Side-chain swaps in a nanobody modelled against pig triokinase/FMN cyclase

The site considered on pig triokinase/FMN cyclase (TKFC) poses a mixed chemical problem. Its helices present leucine and alanine beside charged residues, while its glycine-containing loops offer polar backbone. A binder has to cover the nonpolar surface while compensating the polar groups it shields from water.

Target sequence: KQMVRVLERVCTTLLGLEDQLNALDRAAGDGDCGTTHSRAARAIQGWLKESPPPASPAQLLSKLSLLLLEKMGGSSGALYGLFLTAAAQPLKAKTDLAAWSAAMDAGLEAMQKYGKAAPGDRTMLDSLWAAGQELQAWKSPGANLLPVLTKALLENAEAAAEATKNMEAGAGRASYISSARLDQPDPGAVAAAAILRAILE

Starting nanobody: EVQLVESGGGLVQPGGSLTLSCAASGRTFSDYALAWYRQAPGKKRELVAFIYSGGYTVYMDSVKGRFTISRDNAKNSVYLQMNSLRAEDTAVYYCAATEPYLGSGYDYWGQGTLVTVSS

Modelled complex:
Amino acid sequence: KQMVRVLERVCTTLLGLEDQLNALDRAAGDGDCGTTHSRAARAIQGWLKESPPPASPAQLLSKLSLLLLEKMGGSSGALYGLFLTAAAQPLKAKTDLAAWSAAMDAGLEAMQKYGKAAPGDRTMLDSLWAAGQELQAWKSPGANLLPVLTKALLENAEAAAEATKNMEAGAGRASYISSARLDQPDPGAVAAAAILRAILE
Amino acid sequence: EVQLVESGGGLVQPGGSLTLSCAASGRTFSDYALAWYRQAPGKKRELVAFIYSGGYTVYMDSVKGRFTISRDNAKNSVYLQMNSLRAEDTAVYYCAATEPYLGSGYDYWGQGTLVTVSS
């Protein structure tokens, strides 16, 4: 039930960002980043109407990966699918904070190795990487420090998304466009940061 | 003009094996993610297996351990080795290509090849 609320919040966030993400995408892409993320949100909503999500985090991330690969499509769907499949693996045995940090690290490593993206390439990875660095730096905070970690993680991810406005495109469609035209943040990075905020707020 | 053409479908007995091939033309797909989907009669199309340009693979749970997706970039082709086939594997199988490195990408689809698993 708590997970259903989180997933619905993510979906509502993405649907609300559709026009903004499409506008950002026109600078370096096809103008459909928002539409693609809304397609993902609608697929998740449809799935939740038909079945409860798995209680196991590993099963949940694996199911979401398959759903996004199947229904979202495009480069974003492939990258989220890769991240989620890899992130699910460390969560099979344990679900404590260390396991979630390992899940983040596994997802980021897979995106770099198999998605041909790196921090600084102006992609969704920039926001996720920043979040992962913050999570790794905090190790094992006590429960009363989790709100401080959450705030720092979200602020770091959002700052990294904004900073993509200054980056040359190193991966994706933007890599074929002159860097002089990329004065706006990357829409994938903005979407990833917004997803993290929807999950953690 | 981009084309994906599947081959290798047919009738096979339960427990048997079959290899599907998909040859792509009109564009080099070495940087694409490639996939097999299937659609059984009366059901929605579902993802079977997905392979990234670097070789990372994802499988639906019901086919893990029985099916293997692979790619041959020199031949611009993707394959699905299907072992231990079951009646529920009966479907039209489609090859697909998704461009994970270029924006939202373009999805290309083949016409499909029928696999029937029956005694």

All structures and binding effects described here are computed predictions, and none is a laboratory measurement. Numbering runs sequentially along each chain, and CDR1 to CDR3 are the nanobody's variable loops. Each mutant is made from, and compared with, the best design so far, called the reference.

(1) D31W in CDR1, S53M in CDR2 and E99T in CDR3 together have a predicted effect that is probably negative. The swaps remove two acidic groups and add nonpolar bulk. Neither this mutant nor the starting design can be placed reliably on the target, so contacts offer no explanation.

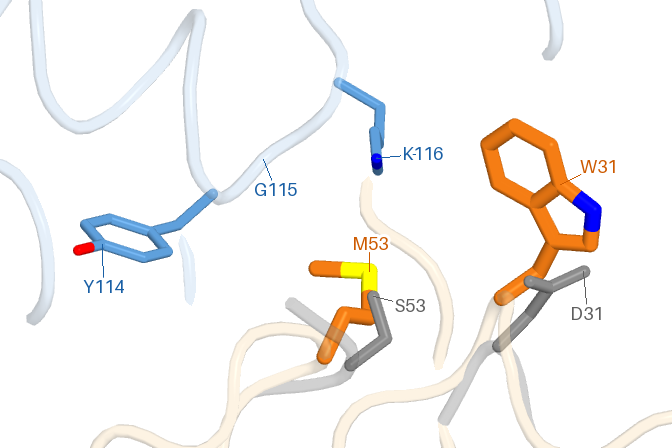
S53M and D31W near target Tyr114, Gly115 and Lys116, with old side chains gray, new ones orange and target residues blue. Throughout, dashed lines are the polar contacts of just the one model drawn; only those that persist from model to model count as bonds in the text.

(2) Y101P in CDR3 is predicted to be beneficial and becomes the reference. The nanobody now adopts a defined pose, with Pro101 resting against target Ala117 and Ala171. Proline restricts backbone rotation, so it may hold the loop in a shape suited to this surface.

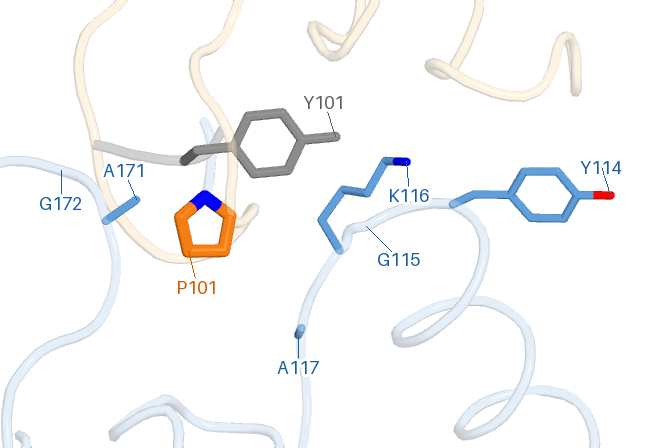
Y101P beside target Lys116, Ala117 and Ala171.

(3) The framework swaps V2L and K44Q, with P100Y in CDR3, are predicted to be strongly deleterious. In the reference, binder Val2 and Lys44 make no persistent contact, and Pro100 lies against target Lys116. The mutant no longer docks reliably, a loss that cannot be assigned to any one swap.

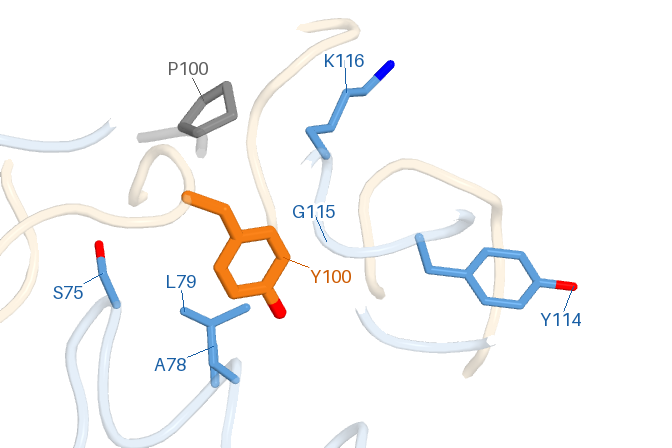
P100Y near target Ser75, Tyr114, Gly115 and Lys116.

(4) For T98W, P101Y and Y108S, all in CDR3, the predicted effect is probably negative. Binder residue 98 moves from target Ser75 to Gly74, the restored Tyr101 lacks proline's alanine contacts, and position 108 stays unengaged. The pose shifts, separating binder Pro100 from target Lys116 and binder Leu102 from target Ala78 and Leu79. This fits a shaping role for Pro101 without isolating it.

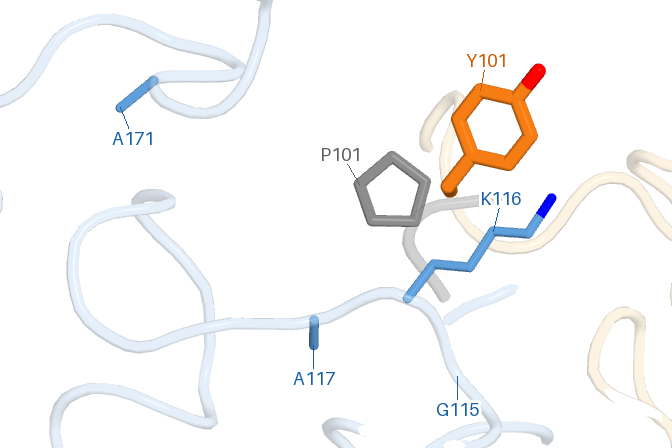
P101Y beside target Lys116, Ala117 and Ala171.

(5) Y106K in CDR3 has a positive predicted effect and is carried forward. Binder Tyr106 lies against target Arg173, whereas the lysine finds no lasting partner. Lysine is well suited to solvent exposure, but the contacts do not explain the gain.

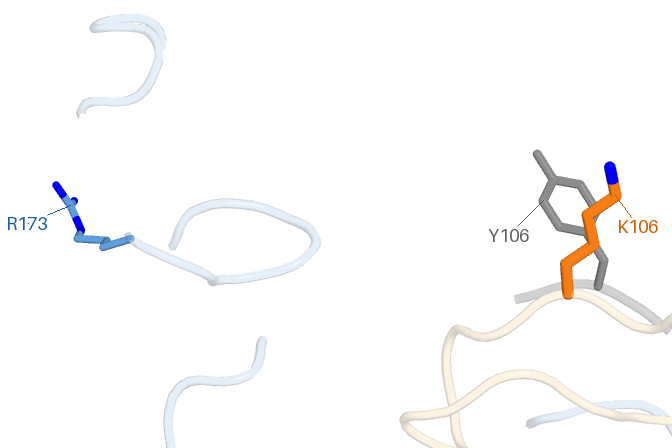
Y106K and target Arg173.

(6) The CDR3 pair P100Y and G105S is predicted to be deleterious. Binder Tyr100 extends proline's contact with target Lys116 to Tyr114 and Gly115, and hydrogen-bonds to the Tyr114 backbone. Ser105 keeps glycine's backbone bond to target Ser75. Although other contacts form, binder Asp31 loses its salt bridge to target Lys116 and binder Gly103 its backbone bond to Ser75, losses that may outweigh the gains.

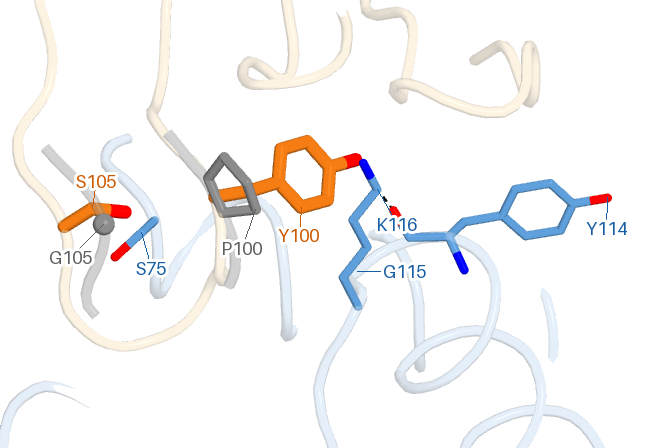
P100Y and G105S with target Ser75, Tyr114, Gly115 and Lys116.

(7) Y52W in CDR2 with L102F in CDR3 is predicted to be neutral, and the reference stands. Binder Trp52 additionally reaches target Leu69 and Gly81, keeping tyrosine's hydrogen bond to the Ala78 backbone but not that to Leu82. Binder Phe102 retains leucine's contacts and adds target Leu82. The broader packing may be offset by lost polar interactions, including the salt bridge from binder Asp31.

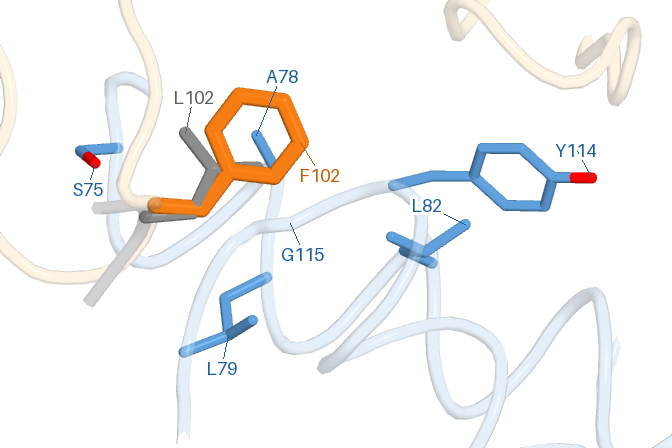
L102F among target Ala78, Leu79, Leu82 and Gly115.

(8) E99G and G105S in CDR3 have a neutral predicted effect and are not retained. Binder Glu99 only grazes target Ser75, whereas Gly99 bonds to it through the backbone. Binder residue 105 trades its Ser75 bond for one to target Asp32. The pose shifts and binder Asp31 and Pro100 stop packing against target Lys116, suggesting an even exchange.

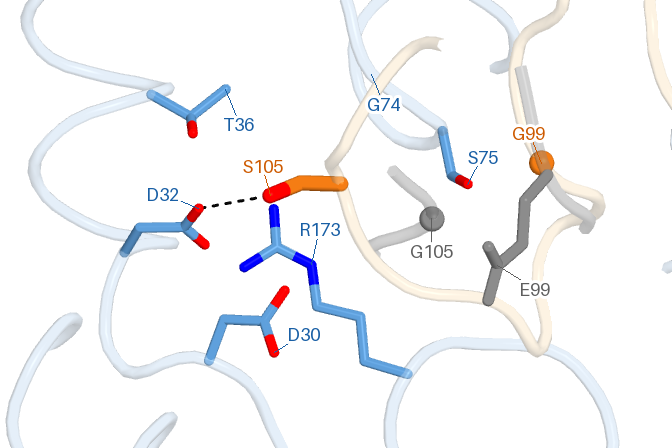
G105S and E99G near target Asp32 and Ser75, with the old binder laid onto the new pose.

(9) P100Y alone is predicted to be deleterious. The tyrosine again covers target Tyr114, Gly115 and Lys116 and bonds to the Tyr114 backbone. Binder Asp31 again loses its salt bridge, and binder Leu102 loses its backbone bond to Gly115. In this version of the loop, the larger ring seems to gain contacts at its neighbours' expense.

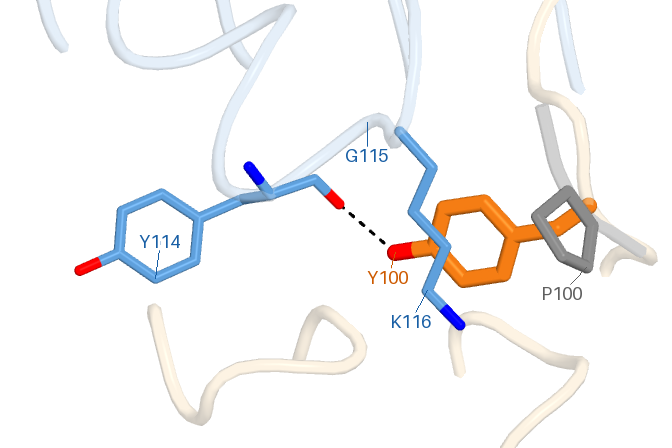
P100Y beside target Tyr114, Gly115 and Lys116.

(10) For V58I in CDR2, the predicted effect is strongly positive, and the mutant becomes the reference. Valine touches target Leu69, while isoleucine spans both Leu69 and Thr85. The extra methylene group plausibly fills space between these helical residues while preserving valine's branched, nonpolar character.

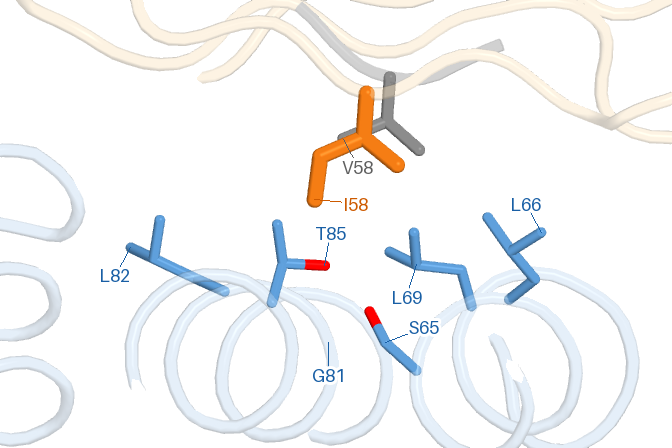
V58I among target Leu66, Leu69, Leu82 and Thr85.

(11) E99G alone is predicted to be strongly deleterious. A backbone hydrogen bond again replaces glutamate's glancing contact with target Ser75. The pose shifts, however, and binder Met60 leaves target Leu66 and Glu70 while binder Asp31 stops packing against target Lys116. Since glutamate itself contacts so little, the cost may lie in altered loop conformation.

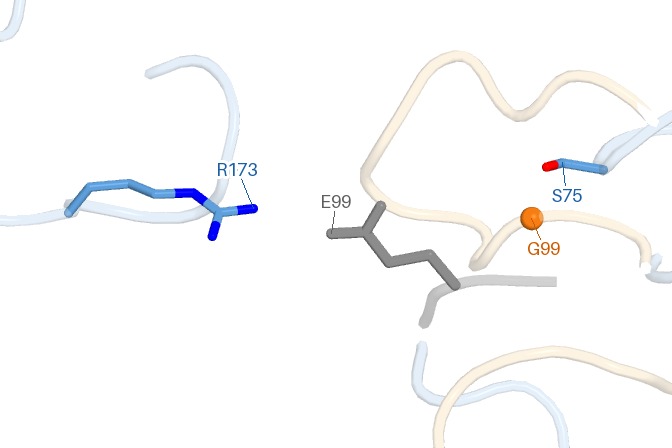
E99G with target Ser75 and Arg173.

(12) Y56F in CDR2 is predicted to be neutral and is not kept. Either ring lies against target Leu82, Thr85 and Tyr114, suggesting that the hydroxyl is dispensable. A new salt bridge from binder Asp61 to target Lys63 brings no evident advantage.

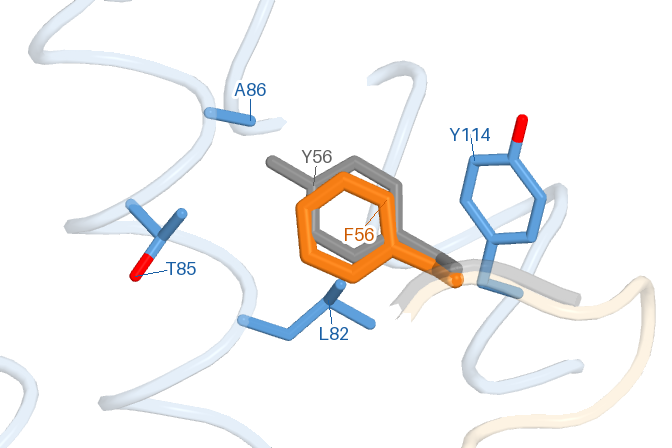
Y56F beside target Leu82, Thr85 and Tyr114.

(13) V2L and S77T in the framework, with L102S in CDR3, have a negative predicted effect. Neither framework position engages the target before or after. Binder Leu102 packs against target Ala78, Leu79 and Gly115 and shares a backbone bond with Gly115, whereas Ser102 instead pairs with the backbone of target Arg173. Binder Ser53 and Met60 also lose contacts, but no single swap can be blamed.

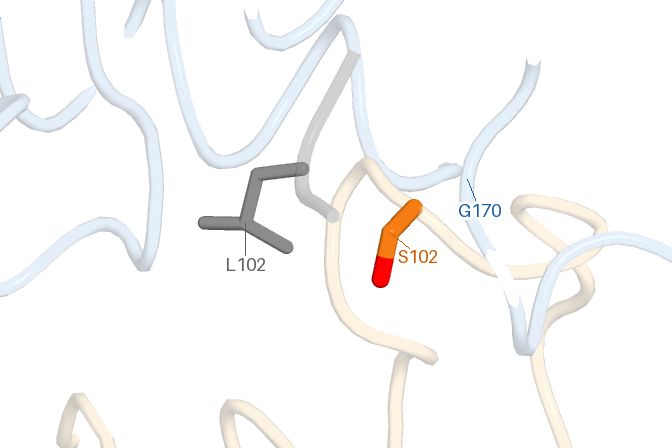
L102S near target Gly170, with the old binder laid onto the new pose.

(14) L102S alone is predicted to be neutral, leaving the reference unchanged. Serine gives up leucine's helix contacts and hydrogen-bonds to the backbone of target Ala171 and Arg173, perhaps repaying the lost nonpolar burial. The preceding penalty therefore seems to involve the framework swaps, although they make no lasting contact.

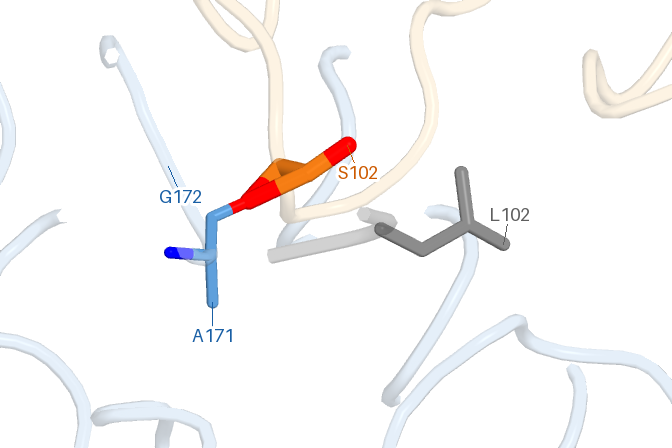
L102S near target Ala171 and Gly172, with the old binder laid onto the new pose.

(15) E99G, P100Y and L102S together are predicted to be beneficial, and all are carried forward. In a shifted pose, binder Tyr100 covers target Ser75, Gly115 and Lys116 and bonds to the Tyr114 backbone, where proline met only Lys116. Binder Gly99 skims target Gly74 and Ser75, and Ser102 exchanges leucine's packing for a light touch on Ser75. None of these swaps helps singly, although P100Y alone is assessed on an earlier reference. The two smaller residues may give the loop room to seat the tyrosine.

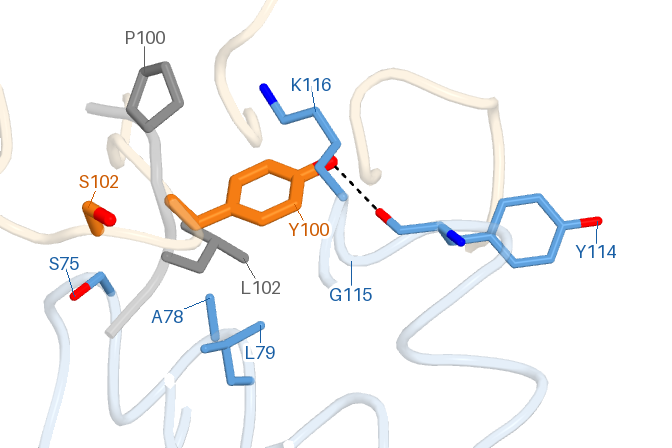
P100Y and L102S near target Ser75, Tyr114, Gly115 and Lys116, with the old binder laid onto the new pose.

(16) G105S in CDR3 has a neutral predicted effect and is not adopted. Glycine brushes target Asp30, while serine hydrogen-bonds to target Asp32. That gain may be cancelled by losses elsewhere, including the bonds from binder Pro101 to target Ser75 and from binder Asp107 to target Gly74.

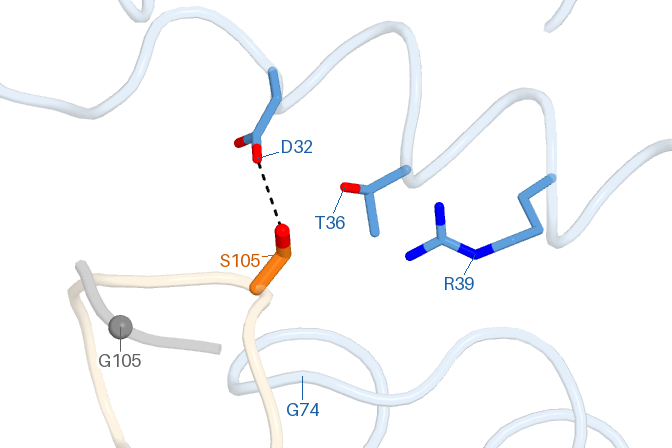
G105S near target Asp32 and Gly74, with the old binder laid onto the new pose.

The best design overall is mutant 15, which carries V58I, E99G, P100Y, Y101P, L102S and Y106K. Relative to the start, their combined predicted effect is strongly positive, and the interface is modelled with confidence.

Final nanobody: EVQLVESGGGLVQPGGSLTLSCAASGRTFSDYALAWYRQAPGKKRELVAFIYSGGYTIYMDSVKGRFTISRDNAKNSVYLQMNSLRAEDTAVYYCAATGYPSGSGKDYWGQGTLVTVSS

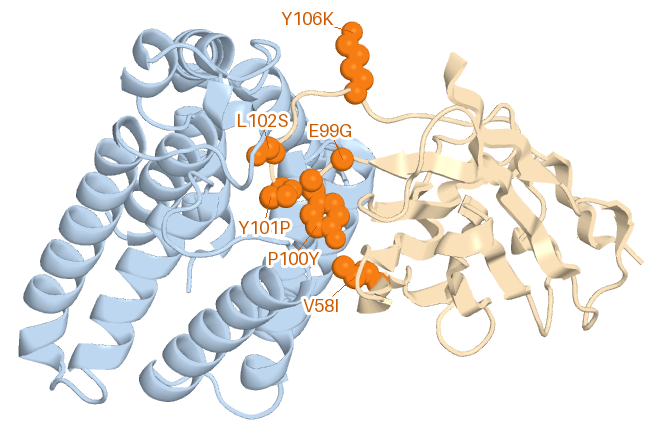
The final complex, with the target pale blue, the binder pale orange and side chains that differ from the start as orange spheres.

On the target's helices, the predictions favor nonpolar and aromatic side chains. Binder Leu47, Phe50, Tyr52, Tyr56 and Ile58 together cover target Leu69, Ala78, Leu82 and Thr85. Isoleucine is much preferred to valine at position 58, either tyrosine or phenylalanine serves at 56, and enlarging 52 and 102 together adds nothing. Polar contacts accompany this patch: binder Tyr37 and Tyr52 bond to target backbone, and binder Asp61 pairs with target Lys63.

Around target Gly74, Ser75 and Tyr114 to Lys116, the predictions favor hydrogen bonds involving backbone, supplied by binder Asp31, Tyr100, Pro101, Gly103 and Asp107. The preferred CDR3 has proline at 101, lysine at 106 and tyrosine at 100, the last accompanied by small residues at 99 and 102. The models argue against introducing Tyr100 or Gly99 alone, and against judging a swap by its new contacts without considering those it displaces.